User: The target is the quinol monooxygenase YgiN from Bacteroidota: MQSTNNISLTAEIKILPGFEKEVLASAEMVWIATRKEIGCEAFLFNMKKEEPHVIVFFEVFKSQADFDAHVGFDHTVTFINFLKGKVVGDGPSLTFLNQYKD
The starting antibody Fv is: VH: EVQLQQFGAELVKPGASVKISCKASGYTDTQYTTDWVKQSHGKSLEWIGDINAYNDHTVYNQKFKGKATLTVDKSSSTAYMELRSLTSEDTAIYYCARQDLVNGKHWGQGTSVTVSS VL: DIVMTQSPSSLSVSAGEKVTMSCKSSQSLSEGSIRLLLYAWYQQKPGQPPKLLISGVSNRKSGVPDRFTGSGSGTDFTLTISSVQAEDLAVYYCQNSTFYTKTFGAGTKLELK

Predicted complex (target, then binder):
Amino acid sequence: MQSTNNISLTAEIKILPGFEKEVLASAEMVWIATRKEIGCEAFLFNMKKEEPHVIVFFEVFKSQADFDAHVGFDHTVTFINFLKGKVVGDGPSLTFLNQYKD
Amino acid sequence: EVQLQQFGAELVKPGASVKISCKASGYTDTQYTTDWVKQSHGKSLEWIGDINAYNDHTVYNQKFKGKATLTVDKSSSTAYMELRSLTSEDTAIYYCARQDLVNGKHWGQGTSVTVSS
Amino acid sequence: DIVMTQSPSSLSVSAGEKVTMSCKSSQSLSEGSIRLLLYAWYQQKPGQPPKLLISGVSNRKSGVPDRFTGSGSGTDFTLTISSVQAEDLAVYYCQNSTFYTKTFGAGTKLELK
């Protein structure tokens, strides 16, 4: 499934107190750039209703190769480096999904 | 264009400290991180740590905690690494490198540190 | 910590030949979520700083010739040079970057016969 099908995932980012404004600004920059990637089918920028300091990106890429490319783009690498010291845990928490129905 | 300027060579005695610099020019944002990398003669690259210029957040390779201290001076766009309690094992070339938002990874030319009795 | 294992340690080839070198990461998935892994390939010529060739699995950086190709998945990654030229003589390093830490492989030295 994953070798030839779309790659669907969520990325969760729990922002530490005091860093909300700058992390959201940086997240918007990566959101704008990622939506321009040829391999990106969806990149939705959400906040959890009950935890408004938690970003949830819903992401769909055309293939594994397109997701791997996304990870290596300068806008992605710069965003990930910017998050150090500003978020809970080891950076974005990824959950890969199988599309049940299209 | 981003350029990272490192200077020369440092000859120092065992037990002393040295502080080396990495001056950036041509950058246009505040979301950058400066990495420091050690390379001993004819050996592989060792990542020492990095520092984020926006909030001074610093991450060290555990091997270099207590050996290296990373700082940044935003007003002069200069990153610094101080190495303390020098021994012959600290003799190496020390590189700085910086990820840029659109231009990829840039490297300084390295500073050669020689620790000699 | 992640360990990066490169092989072979050296290659001796003739100009125009295809070369392939590998890098294996000791990274394992943890805590029920896949951690973001950032891989890179660097070229280092004698007396020069490292130069980034490939970011991630296969993203060739601007100015890097088409003969350089990155590939791989999971923990196994490959750098291929389709037709080696004299200017490609260097040591090649892979790097894995987790969120906080970065680790280089020991390098693969490319020499001409």
Where do they meet?

Reply: Mainly along the target's helices and loops from Asp68 to Leu94. HC and LC mark the antibody's heavy and light chains, each numbered sequentially; unmarked residues are the target's. All structures and outcomes are computed, with no experimental confirmation.

User: What do LC Ser33→Asn and LC Phe99→Tyr do?

Reply: Predicted binding is greatly reduced. LC Phe99 nestles among Ile80, Leu83, Lys84, Val87, Asp90 and Gly91, whereas tyrosine only grazes Lys84. Its hydroxyl may suit this partly nonpolar pocket poorly, though LC Asn33, which hydrogen-bonds to Ser93, could also contribute.

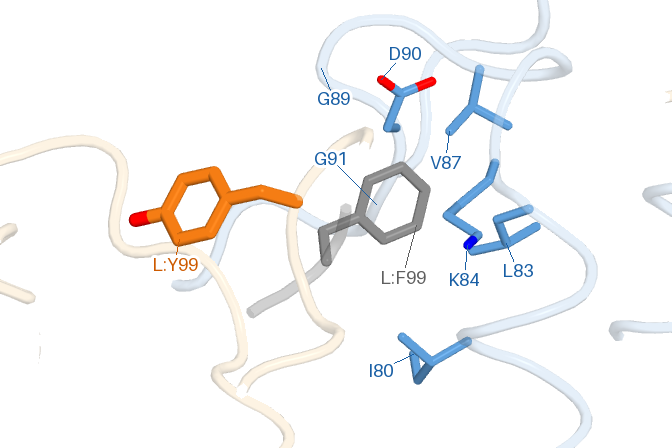
LC Phe99→Tyr, old side chain gray and new orange, with target residues including Ile80, Leu83 and Lys84 in blue. Here and below, any dashes link polar atoms that lie close in one sampled model; the text goes by what most predictions agree on, which may be fewer bonds.

User: And HC His57→Tyr with LC Leu38→Ile?

Reply: Predicted binding is improved, making this candidate the running best. HC Tyr57 lies against Lys84 and Gly85 as histidine does, while LC Ile38 keeps Val71 but loses Val77. These contacts do not explain the gain.

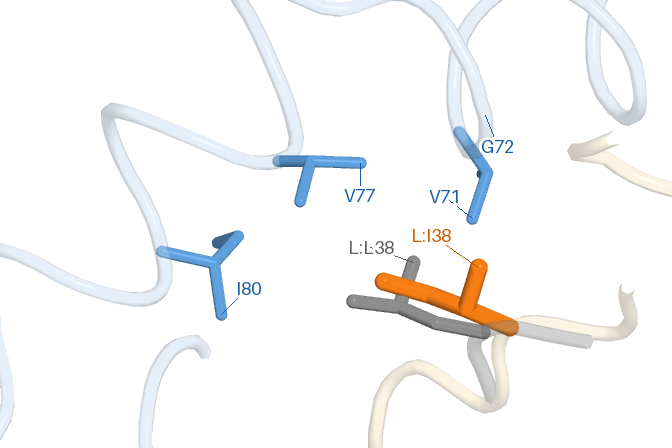
LC Leu38→Ile with Val71, Gly72, Val77 and Ile80.

User: What about HC Asn52→Tyr, HC Tyr54→Trp and HC Tyr57→Arg?

Reply: They are predicted to destabilize the complex greatly. HC Tyr52 reaches Lys84, HC Trp54 trades Glu22 for Lys84 and Lys86, and HC Arg57 loses Lys84. Added bulk and positive charge may fit badly beside these lysines.

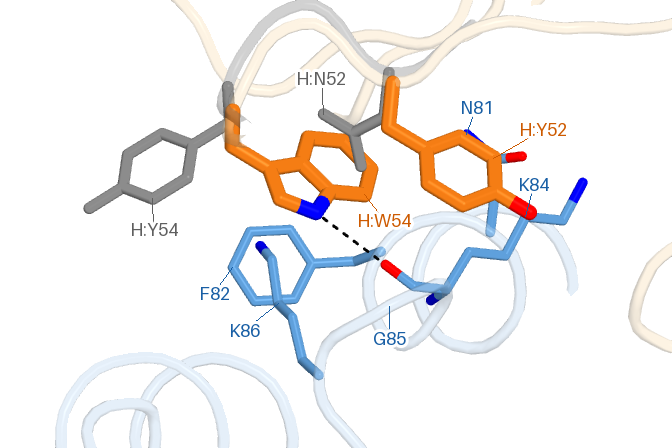
HC Tyr54→Trp and HC Asn52→Tyr with Phe82, Lys84 and Lys86, the old binder overlaid on the new pose.

User: HC Thr33→Ser and HC Tyr57→Gln?

Reply: The pair is predicted to be harmful. HC Ser33 only brushes Asn81, and HC Gln57 loosens the contact with Lys84 and Gly85. Losing a methyl group and a ring plausibly makes the fit less snug.

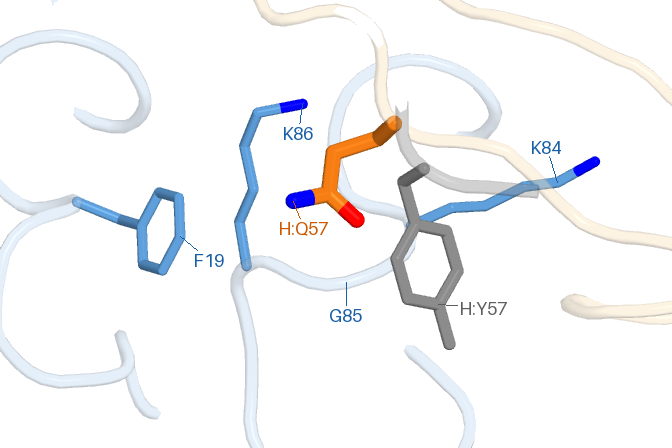
HC Tyr57→Gln with Phe19, Lys84, Gly85 and Lys86.

User: How do LC Arg35→Leu and LC Phe99→Leu fare?

Reply: Predicted binding is sharply reduced. LC Leu99 keeps the ring's neighbours, and LC Leu35 still touches Asp90. Leucine may fill the pocket less well, or the positive charge near Asp90 may be missed.

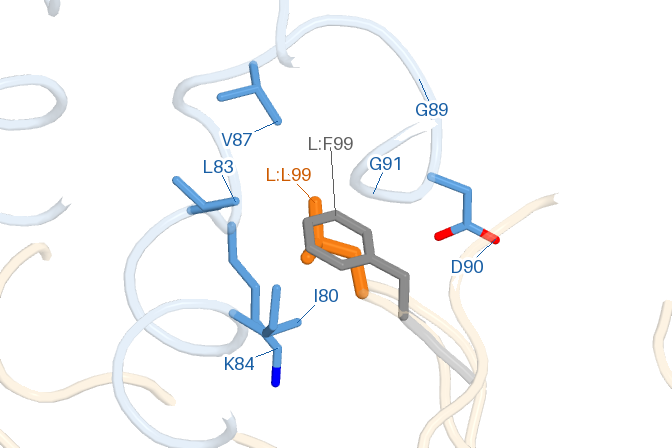
LC Phe99→Leu with Ile80, Leu83, Lys84 and Asp90.

User: HC Asp100→Glu with LC Ser55→Thr?

Reply: Predicted binding is essentially unchanged, and neither is kept. LC Thr55 preserves the hydrogen bond to Gly72's backbone. HC Glu100 gains one to Thr78, but through its own backbone rather than its longer side chain.

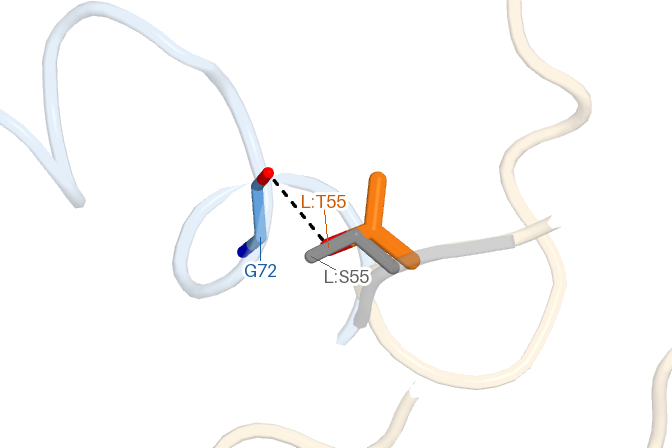
LC Ser55→Thr with Gly72.

User: What of HC Asp50→Asn, HC Tyr54→Arg and HC Leu101→Pro?

Reply: They are predicted to be very harmful. The complex cannot be modelled reliably, so the new contacts are unknown. In the running best, HC Asp50 forms a salt bridge with Lys84, HC Tyr54 meets Glu22 and HC Leu101 meets Thr78. Losing the bridge or constraining the loop with proline could each be costly.

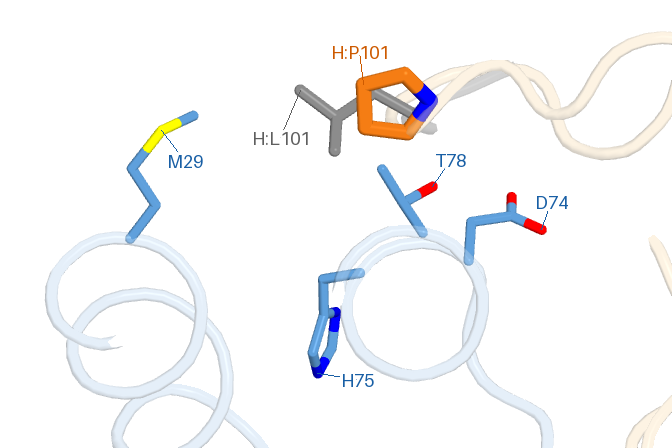
HC Leu101→Pro with Asp74, His75 and Thr78, the candidate overlaid on the earlier pose.

User: HC Gln31→Leu and LC Arg35→Lys?

Reply: Together they are predicted to be harmless, but are not kept. HC Leu31 retains the Phe82 contact. LC Lys35 adds a salt bridge with Asp90 and a hydrogen bond to Ser93, without evident net benefit.

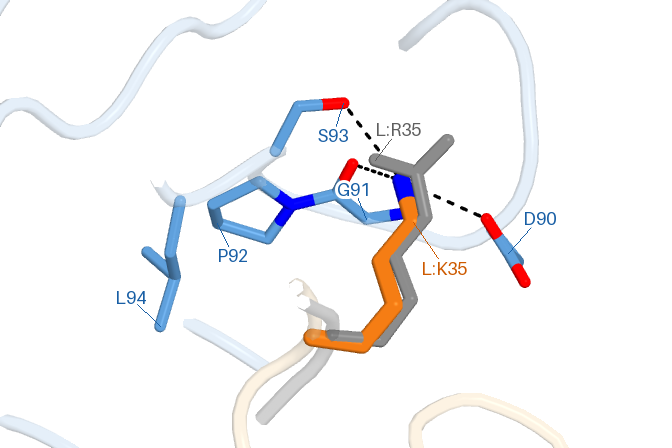
LC Arg35→Lys with Asp90, Pro92 and Ser93.

User: What happens with LC Ile34→Gly and LC Lys61→Arg?

Reply: This candidate is predicted to stabilize the complex and becomes the running best. LC Gly34 gives up Phe96 but keeps the backbone hydrogen bond with Leu94, which needs no side chain. LC Arg61 maintains the salt bridge with Asp74. LC Lys102 also no longer sits close to Lys84, possibly easing repulsion.

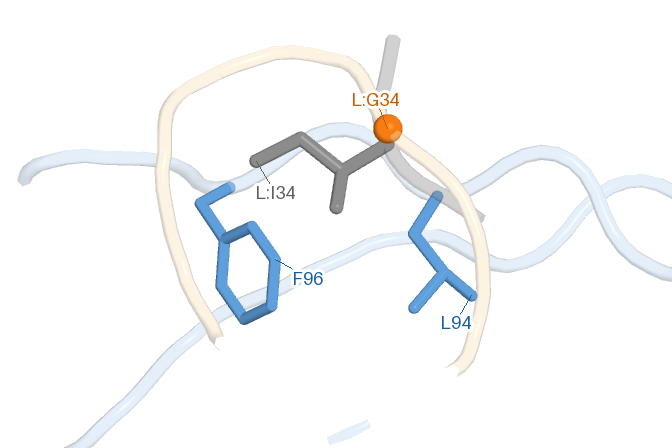
LC Ile34→Gly with Leu94 and Phe96.

User: HC Thr33→Ser, HC Asn52→His and LC Tyr100→Arg?

Reply: Predicted binding is greatly reduced. Both new HC residues engage Asn81, and LC Arg100 exchanges a hydrogen bond to Gly89 for a salt bridge with Asp90. However, HC Tyr54 loses Phe82, and HC Leu101 loses His75 and its hydrogen bond to Thr78, which may outweigh those gains.

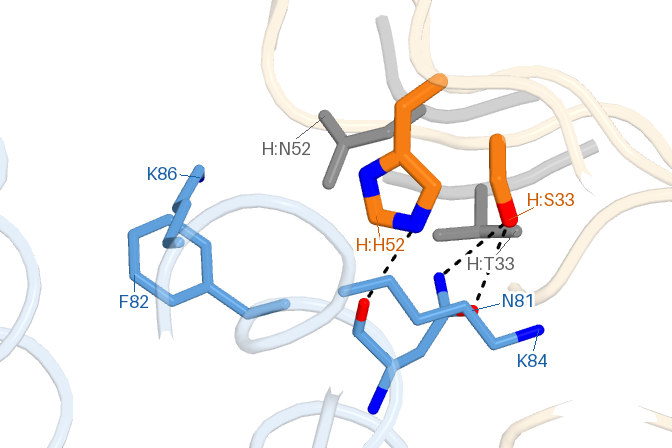
HC Asn52→His and HC Thr33→Ser with Asn81, Phe82 and Lys84.

User: And HC Leu101→Ser with LC Ser55→Thr?

Reply: Predicted binding is about unchanged, so the running best stands. HC Ser101 still touches His75 and holds Thr78 through its backbone, suggesting that leucine's bulk is dispensable. LC Thr55 again bonds to Gly72.

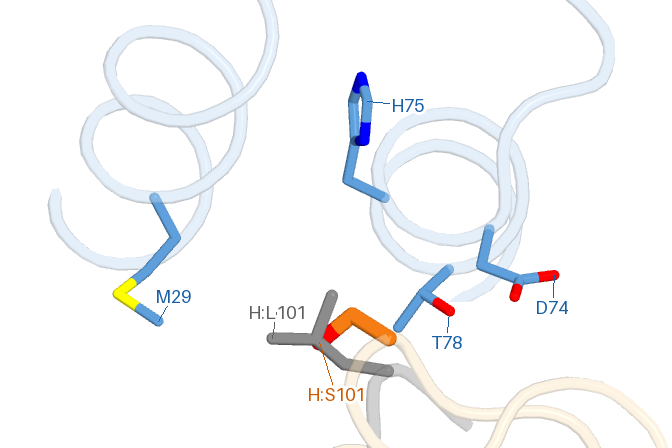
HC Leu101→Ser with Met29, His75 and Thr78.

User: LC Ser30→Asn and LC Ser55→Ala?

Reply: The pair is predicted to be harmless and is not carried forward. LC Asn30 reaches Phe67 and Phe96, while LC Ala55 touches Gly72 but lacks the hydroxyl to bond with it. The effects may be small or may cancel.

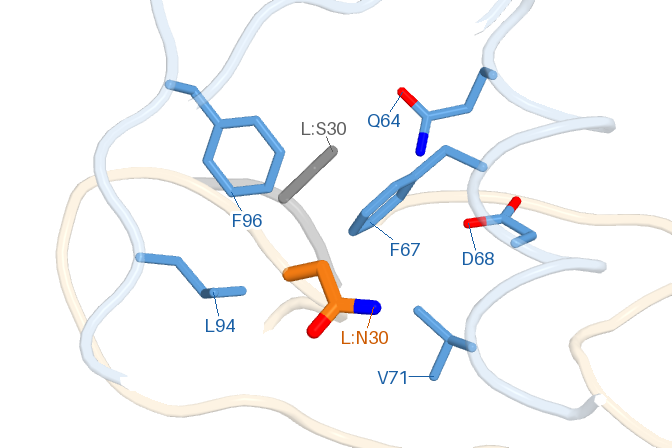
LC Ser30→Asn with Gln64, Phe67 and Phe96.

User: How about HC Gln99→Asn with LC Val57→His?

Reply: Predicted binding is reduced. The shorter HC Asn99 leaves Val77 and hydrogen-bonds to Thr78, while LC His57 stays against Asp68. The lost contact may matter, as may LC Lys102 approaching Lys84 again.

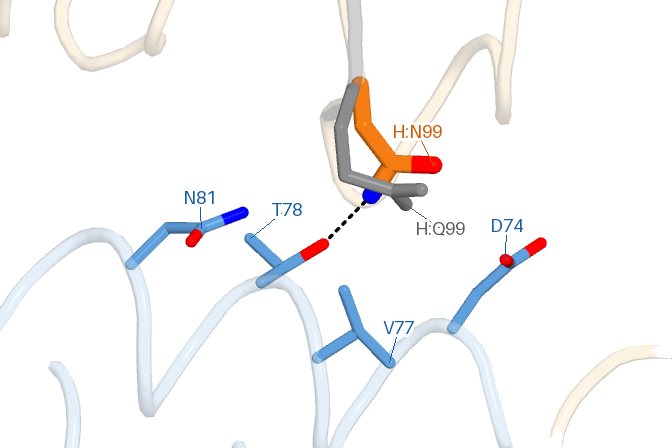
HC Gln99→Asn with Asp74, Val77 and Thr78.

User: HC Gly104→Glu, LC Leu37→Ile and LC Gly56→Ala?

Reply: These replacements are predicted to destabilize the complex severely. LC Ala56 meets Val71, but HC Glu104 and LC Ile37 find no lasting partner, and HC contacts with His75, Val77 and Asn81 are lost. HC Gly104 lies near Asp74, so an acid there may be repelled.

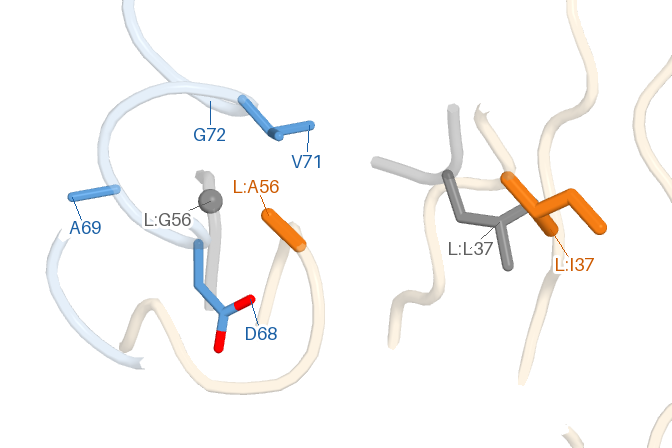
LC Gly56→Ala and LC Leu37→Ile with Asp68, Val71 and Gly72.

User: What about HC Asn55→Asp, LC Ile38→Leu and LC Asn59→His?

Reply: They are predicted to be helpful, and all enter the running best. HC Asp55 turns a glancing contact with Lys86 into a salt bridge. The restored LC Leu38 touches Gly72 as well as Val71, and LC His59 stays against Ala69 and Phe73 without asparagine's hydrogen bond. Charge pairing is a plausible cause, though it is not tested alone.

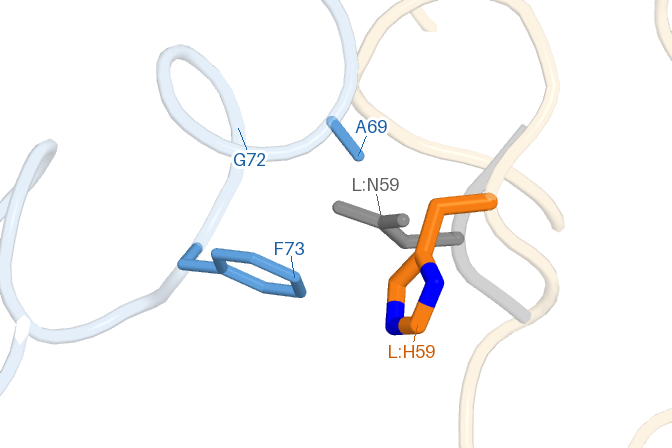
LC Asn59→His with Ala69, Gly72 and Phe73.

User: HC Asp100→Tyr and LC Phe99→Gly?

Reply: Predicted binding is greatly reduced. HC Tyr100 keeps the backbone hydrogen bond to Thr78, but LC Gly99 merely skims Lys84. The vacated pocket by Ile80 and Leu83 is the likelier cause.

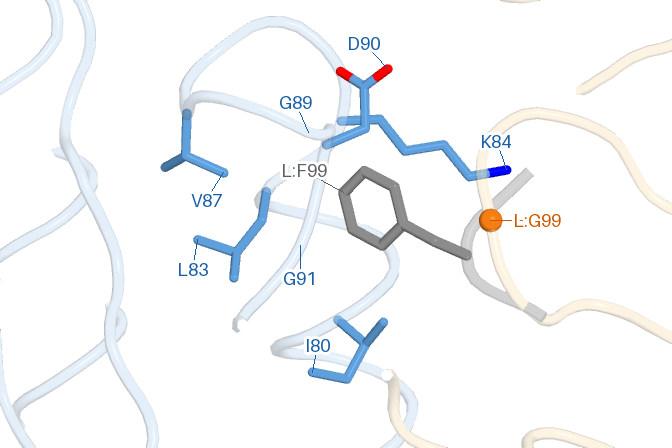
LC Phe99→Gly with Ile80, Leu83 and Lys84.

User: HC Asp100→Ser and LC Gly34→Pro?

Reply: They leave predicted binding roughly unchanged and are not kept. HC Ser100 loses the hydrogen bond to Thr78. LC Pro34, which has no backbone NH, rests against Leu94 instead of bonding to it, so nonpolar contact may compensate.

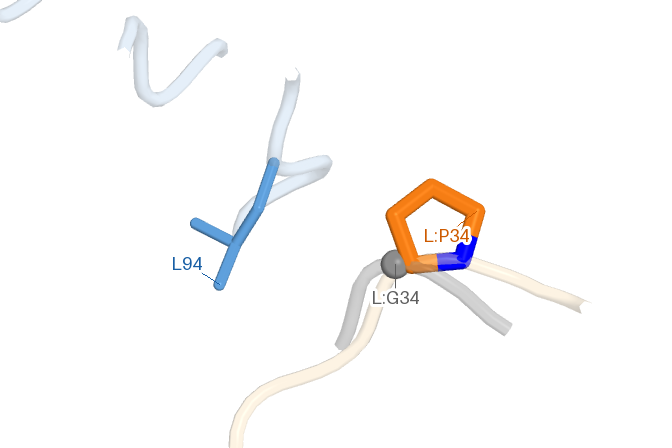
LC Gly34→Pro with Leu94.

User: Which candidate is best overall?

Reply: The one carrying HC Asn55→Asp, HC His57→Tyr, LC Ile34→Gly, LC Asn59→His and LC Lys61→Arg. Its predicted binding is greatly improved over the start, and its interface is modelled with confidence.
Its sequence is: VH: EVQLQQFGAELVKPGASVKISCKASGYTDTQYTTDWVKQSHGKSLEWIGDINAYDDYTVYNQKFKGKATLTVDKSSSTAYMELRSLTSEDTAIYYCARQDLVNGKHWGQGTSVTVSS VL: DIVMTQSPSSLSVSAGEKVTMSCKSSQSLSEGSGRLLLYAWYQQKPGQPPKLLISGVSHRRSGVPDRFTGSGSGTDFTLTISSVQAEDLAVYYCQNSTFYTKTFGAGTKLELK

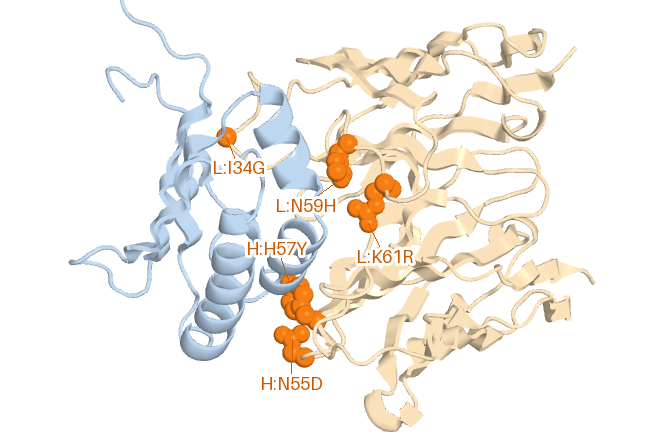
The final complex, target pale blue and binder pale orange, with side chains that differ from the start as orange spheres.

User: What does this target want from a binder?

Reply: The predictions favor phenylalanine at LC 99 against Ile80 and Leu83, and aliphatic side chains at LC 36 and LC 38 over Val71. They also favor complementary charges: HC Asp50 for Lys84, HC Asp55 for Lys86 and LC Arg61 for Asp74. Tyrosines at HC 54, HC 57 and LC 100 cover the surface around Phe82, Lys84 and Asp90. HC 100, HC 101, LC 34 and LC 55 tolerate variation.

Because the replacements come in groups, individual preferences are inferences. With that limit, the predictions argue against replacing LC Phe99, shortening HC Gln99, putting an acid beside Asp74, or crowding the Lys84 and Lys86 patch with a larger residue at HC 52 or added positive charge.